The target is a LytTR family transcriptional regulator from Emticicia, possibly a single domain of it.

Target sequence: MNTAKPILPNEIVYLEADQNYSILHLKNGHKSLSAFTLKHYHNKLGINHFLRIHRSFLLNPEYISDIYKAGGIFFIKMSNGKHIQVSRRKKLLVKNL

Starting minibinder sequence: QKYRLKKIIPMSYESFIEFIKELGKIKKVKKIEENDNFIIYEVEGLLLLYLKIFEKLFIFIEQ

Folding the sequences together gives this model.
């Protein structure tokens, strides 16, 4: 694969798995498609640069802006406007710690 | 209900656990979620997100 220019970790807001592709959502608003897995990118870009919040999402924590609760579910809002679900209903069994 | 990121504090896991323990003595602390990557606690008016690998505490303030 020819590379025009490298994509630096700080240019990526988040990555998502979509069927057969990983989609890199860049801070400039563009998307980059890749046949490599999220696991590949997590290893290649460094596990200490991205948070695996979900099996389908890798987040750059530098771009987290808000967390909000809707219907008992927590979502992380990224600076580019993306909302990603975090909490699961079954995790509510641990309430008093 | 919305929480805005206010502060990011570098903090070891041990220090975070001690912080939560001490906070729990004076406020109601509720663990929302924990896995290998992060821990979320809800405290009155605050939401705390601890990123284990990054060793950072993100503090969000209720809007």
């Amino acid at each position: 694969m020819n590379t025009a220019k490298p994509i630096l970790p700080n240019e990526i807001v988040y990555l998502e798995a979509d069927q057969n592709y990983s989609i890199l959502h860049l801070k400039n608003g563009h998307k980059s498609l890749s046949a490599f897995t999220l696991k590949h990118y997590h290893n290649k870009l460094g596990i200490n640069h991205f948070l695996r919040i979900h099996r389908s999402f890798l987040l750059n924590p530098e771009y987290i802006s808000d967390i909000y609760k809707a219907g008992g579910i927590f979502f992380i809002k990224m600076s580019n406007g993306k909302h990603i679900q975090v909490s699961r209903r079954k995790k509510l069994l641990v309430k008093n710690l | 209900q919305k929480y805005r990121l206010k502060k990011i504090i570098p903090m070891s896991y041990e220090s975070f656990i001690e912080f939560i323990k001490e906070l729990g003595k004076i406020k109601k602390v509720k663990k929302i979620e924990e896995n290998d990557n992060f821990i979320i606690y809800e405290v009155e008016g605050l939401l705390l997100l601890y990123l284990k690998i990054f060793e950072k505490l993100f503090i969000f303030i209720e809007q």

All structures and binding outcomes here were predicted by computation, not measured.

## Design 1

K2R+L5M+N37Q+L47V outperformed the starting binder in silico and became the parent sequence. On binder strand 1, R2 formed a salt bridge with target D66 where lysine had only packed, and M5 added packing against target S65. Loop residue Q37 gained packing on target L51 and R52, while V47 lost target F74. The salt bridge plausibly helped, though no edit was tested alone.

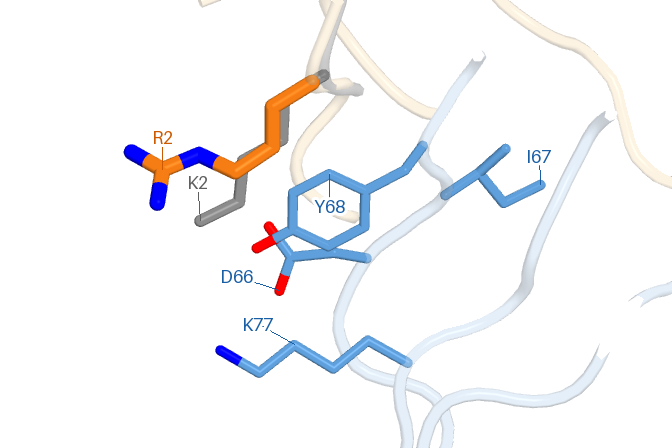
K2R near target D66, Y68 and K77, with the old side chain gray, the new one orange and target residues blue. Dashes in these pictures mark polar contacts in a single prediction; the discussion ignores those that don't recur across predictions.

## Design 2

R2K+E42A+L51M+F54L badly underperformed the parent sequence in silico. The binder could not be placed reliably, so its new contacts were unknown. Possible costs included the salt bridges from R2 and E42 to target D66 and K69.

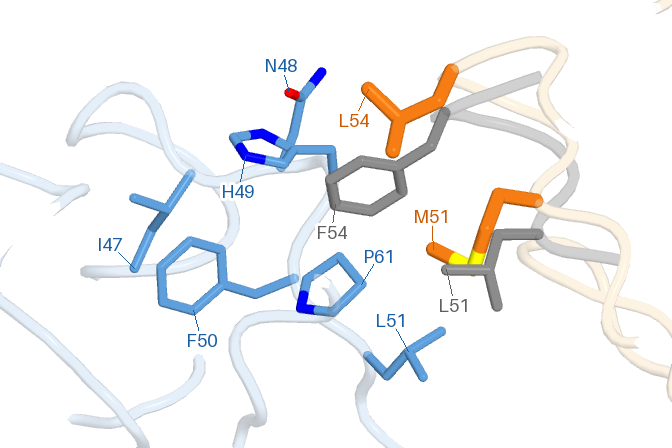
F54L and L51M near target N48, H49, L51 and P61.

## Design 3

With Q37W+E42I+F54E, the modelled interaction got much weaker. Again no dependable pose emerged. Binder loop residue F54 had rested against target N48 through L51 and P61, a partly hydrophobic patch probably ill suited to a carboxylate.

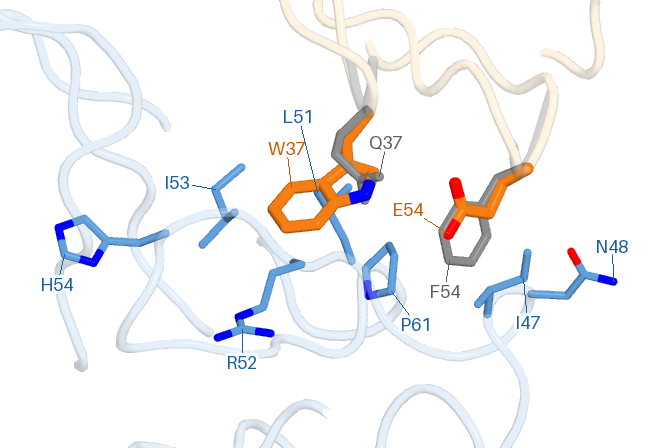
F54E and Q37W, overlaid on the parent's pose, near target L51, R52 and P61.

## Design 4

Y3M+E42L+F54Q also made the modelled interaction much weaker. Polar Q54 only grazed target H49 and P61. The binder shifted, and strand 1 lost its backbone hydrogen bonds to target S65, I67 and K69, undoing the original pairing of the two strands.

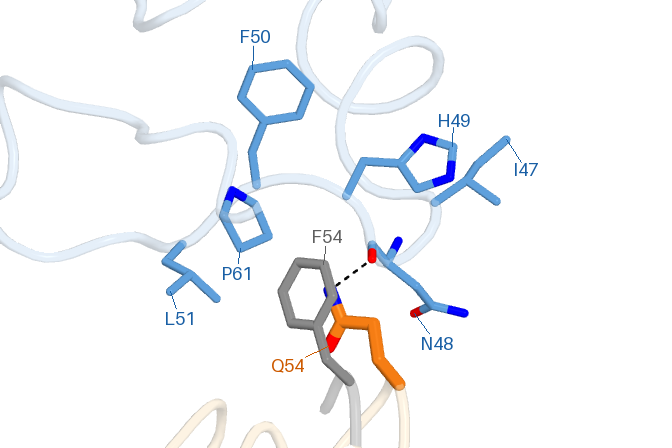
F54Q beside target H49, F50 and P61.

## Design 5

R2H+E33Y+L51F underperformed by a wide margin in silico. H2 replaced the salt bridge to target D66 with a hydrogen bond, and Y33 traded the one to target R88 for packing. Binder F51 additionally reached target H49, but extra packing apparently could not compensate.

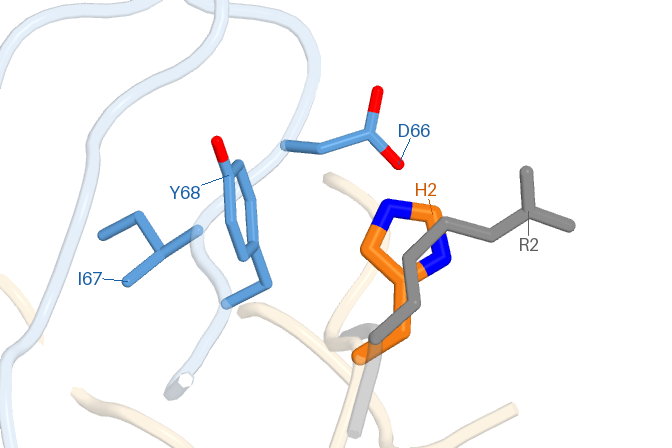
R2H beside target D66, I67 and Y68.

## Design 6

K30D+I32W+F38Y left the modelled interaction about unchanged and was not kept. On strand 2, W32 spread beyond target F74 to G72, I73, V86 and R88, while position 30 still made no stable contact. Y38 added a hydrogen bond to the backbone of target S87. The added contacts brought no clear benefit.

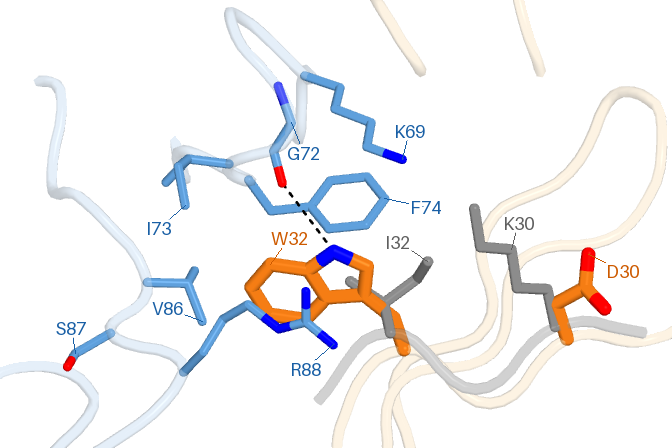
I32W and K30D with target K69, F74, V86 and R88.

## Design 7

With I40L+L51V+F54M, the modelled interaction got stronger, and this became the parent sequence. On strand 3, residue 40 switched from target V86 to F74. Binder V51 kept target L51, and M54 kept target N48, H49 and P61, both touching less than before. Elsewhere, M5 reached target I64 and F58 reached target E62, so the slimmer side chains may have let the binder settle better.

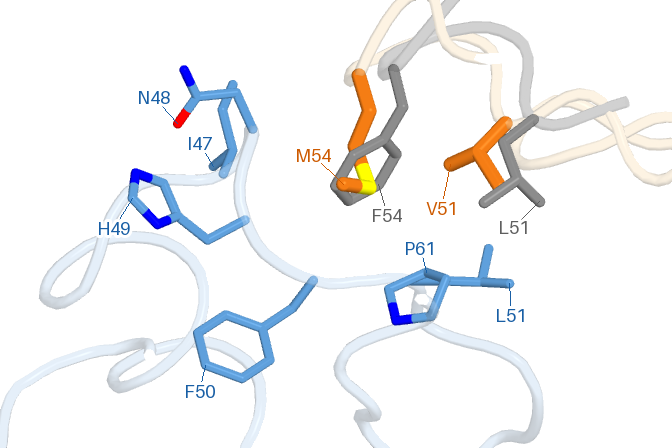
F54M and L51V with target N48, H49, L51 and P61.

## Design 8

R2M+E33L+V51I+F60Y underperformed the new parent sequence in silico. Neutral M2 could pack against target D66 but not pair with its charge, and L33 gave up the glutamate's contact with target R88. Binder I51 added target P61 and Y60 kept the same partners, suggesting that the lost charges mattered.

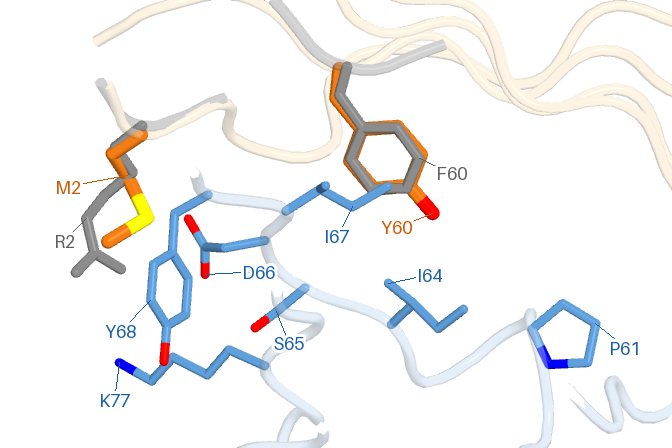
F60Y and R2M near target I64, D66, I67 and Y68.

## Design 9

The modelled interaction got weaker with M5L+I32V+E33D+I53G. L5 kept its backbone hydrogen bond but lost target I64, and the shorter D33 lost target S87. Without a side chain, binder G53 hardly reached target I47. Several small packing losses probably added up.

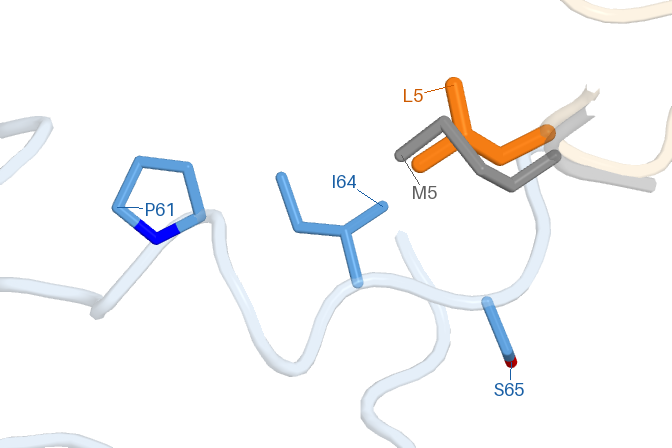
M5L near target P61, I64 and S65.

## Design 10

Q1N+R2Y+R4N+F38W underperformed heavily in silico. Both arginines had formed salt bridges with target D66; Y2 offered a hydrogen bond and packing instead, and N4 scarcely reached it. Since W38 kept the same partners, lost charge pairing seemed the likelier cause.

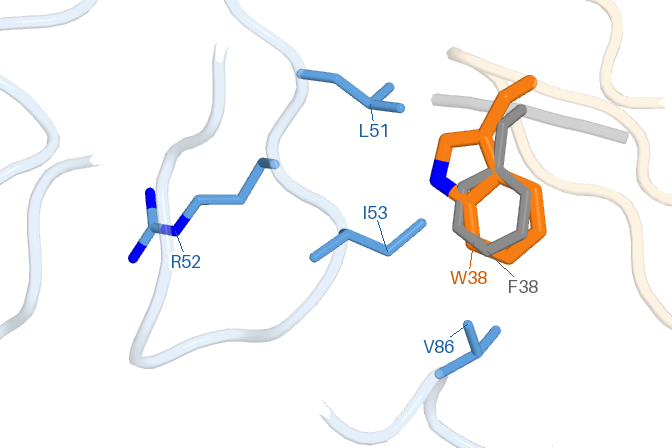
F38W against target L51, I53 and V86.

## Design 11

Q1R+Y3I+K56Y gave a much weaker modelled interaction. The binder moved, positions 1 and 3 lost their backbone bonds to target K69 and I67, and Y56 could not replace the lysine's salt bridge to target E62. Side-chain edits can thus disturb even contacts made by the backbone.

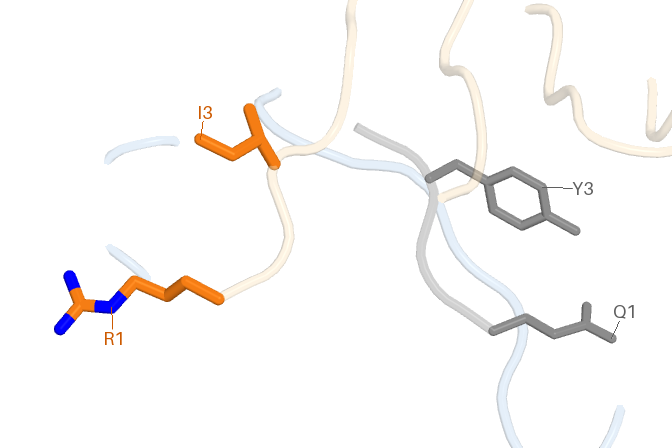
Q1R and Y3I, with the old binder overlaid on the new pose and no target residue near enough to draw.

## Design 12

M5N+E33D+I53G underperformed in silico. N5 lost both the packing on target I64 and the backbone bond to target S65, consistent with asparagine being polar and a poor strand former. D33 moved from target S87 and R88 to V86, and binder G53 again largely let go of target I47.

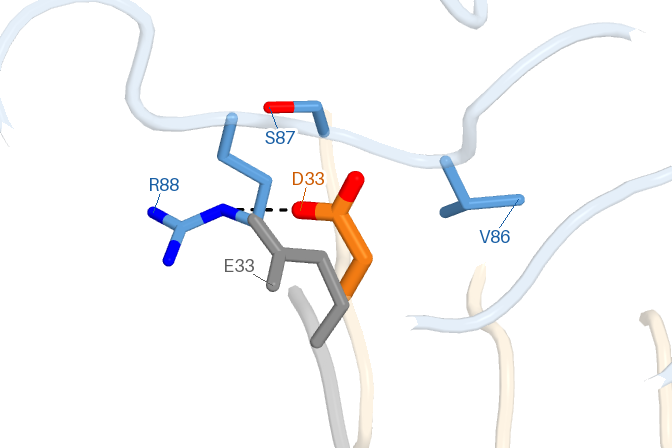
E33D near target V86, S87 and R88.

## Design 13

R4K+E33D+V47I weakened the modelled interaction. K4 lost the salt bridge to target D66, and D33 only brushed the target loop around S87. Binder I47 gained target F74, but L40 and E42 lost it. Preserving charge was apparently insufficient when side-chain reach and shape changed.

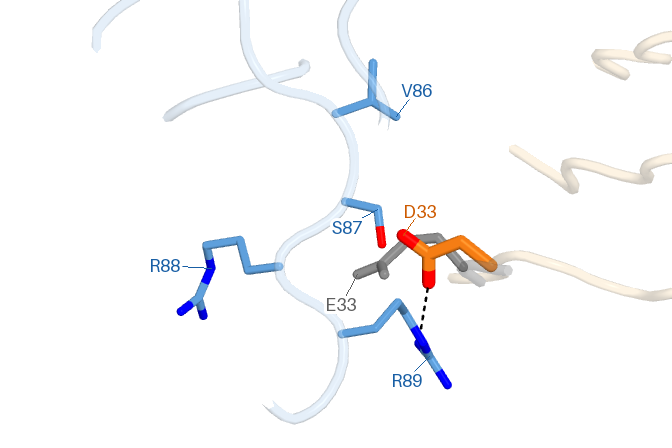
E33D with target V86, S87, R88 and R89.

## Design 14

V47F+F58L+F60Y greatly underperformed in silico. F47 reached target F74 as L40 lost it. On strand 5, L58 lost target E62, and Y60 hydrogen-bonded to the backbone of target I64, which M5 no longer touched. The larger residues may have displaced useful neighbours, though the contacts did not clearly explain so large a drop.

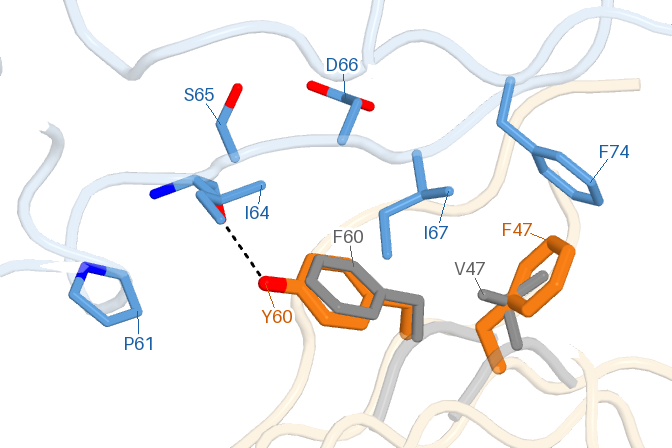
F60Y and V47F near target I64, I67 and F74.

## Design 15

With Q1D+M5N+E42A+F60Q, the modelled interaction became far weaker. The pose changed, strand 1 lost its backbone pairing, and A42 could not form the salt bridge to target K69. Polar Q60 left target I64 and D66, touching target I67 and Y68.

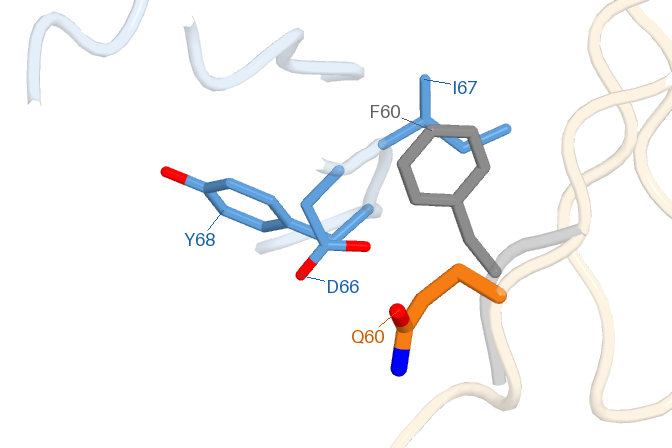
F60Q near target D66, I67 and Y68, with the old binder overlaid on the new pose.

## Design 16

R4K+M5L+E33D+V51F underperformed severely in silico. K4 again lost the salt bridge to target D66, and L5 lost target I64. D33 gained salt bridges to target R88 and K90 without rescuing the design. Bulky binder F51 reached target I53 and may have disturbed nearby M54 and K56, which lost contacts with target N48 and E62.

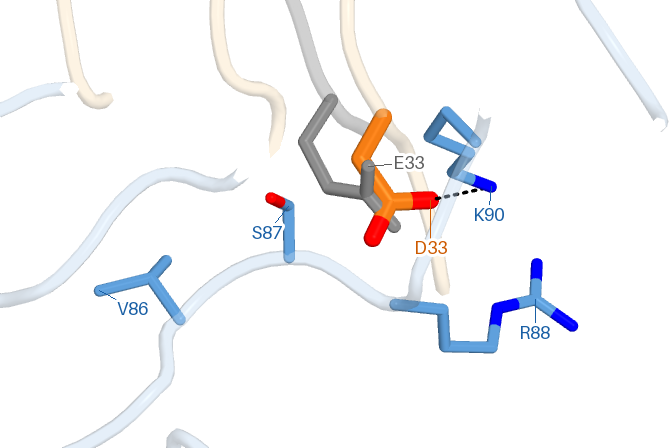
E33D near target S87, R88 and K90.

## Design 17

R4L+E42F+V51M+K56R left the modelled interaction much weaker. No reliable pose was available to explain why, but L4 and F42 lacked the charges that had paired with target D66 and K69.

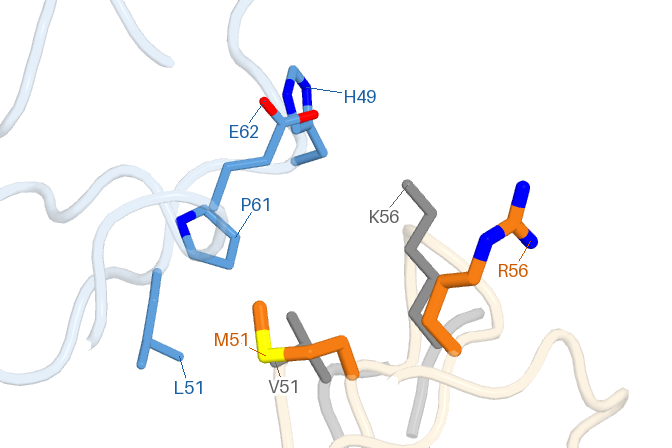
V51M and K56R near target H49, L51, P61 and E62.

## What the predictions favor

Design 7 was the best overall, carrying K2R+L5M+N37Q+I40L+L47V+L51V+F54M. It far outperformed the starting binder in silico, with a confidently predicted interface.

Final sequence: QRYRMKKIIPMSYESFIEFIKELGKIKKVKKIEENDQFILYEVEGLVLLYVKIMEKLFIFIEQ

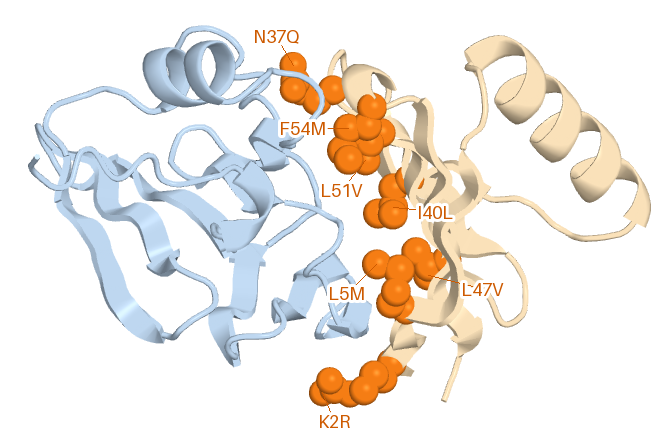
The final complex, with the target pale blue, the binder pale orange and side chains changed from the start as orange spheres.

Because edits always came in groups, preferences at single positions are inferences. The predictions favor backbone pairing of binder Q1, Y3 and M5 with target K69, I67 and S65. Around it they favor complementary charges: R2 and R4 for target D66, E42 for target K69, K56 for target E62, and E33 near target R88.

The favored packing is hydrophobic: M5 and F60 on target I64, V47 on target I67, I32 and L40 on target F74, F38 on target I53 and V86, and binder I53 on target I47. Small V51 suits target L51, while flexible M54 joins F58 on target P61.

The predictions argue against removing the salt bridges, shortening E33, or giving the binder polar residues at 5, 54 or 60, glycine at 53, or phenylalanine at 47 or 51. They favor keeping the strand pairing and charge partners intact over adding bulk for extra contact.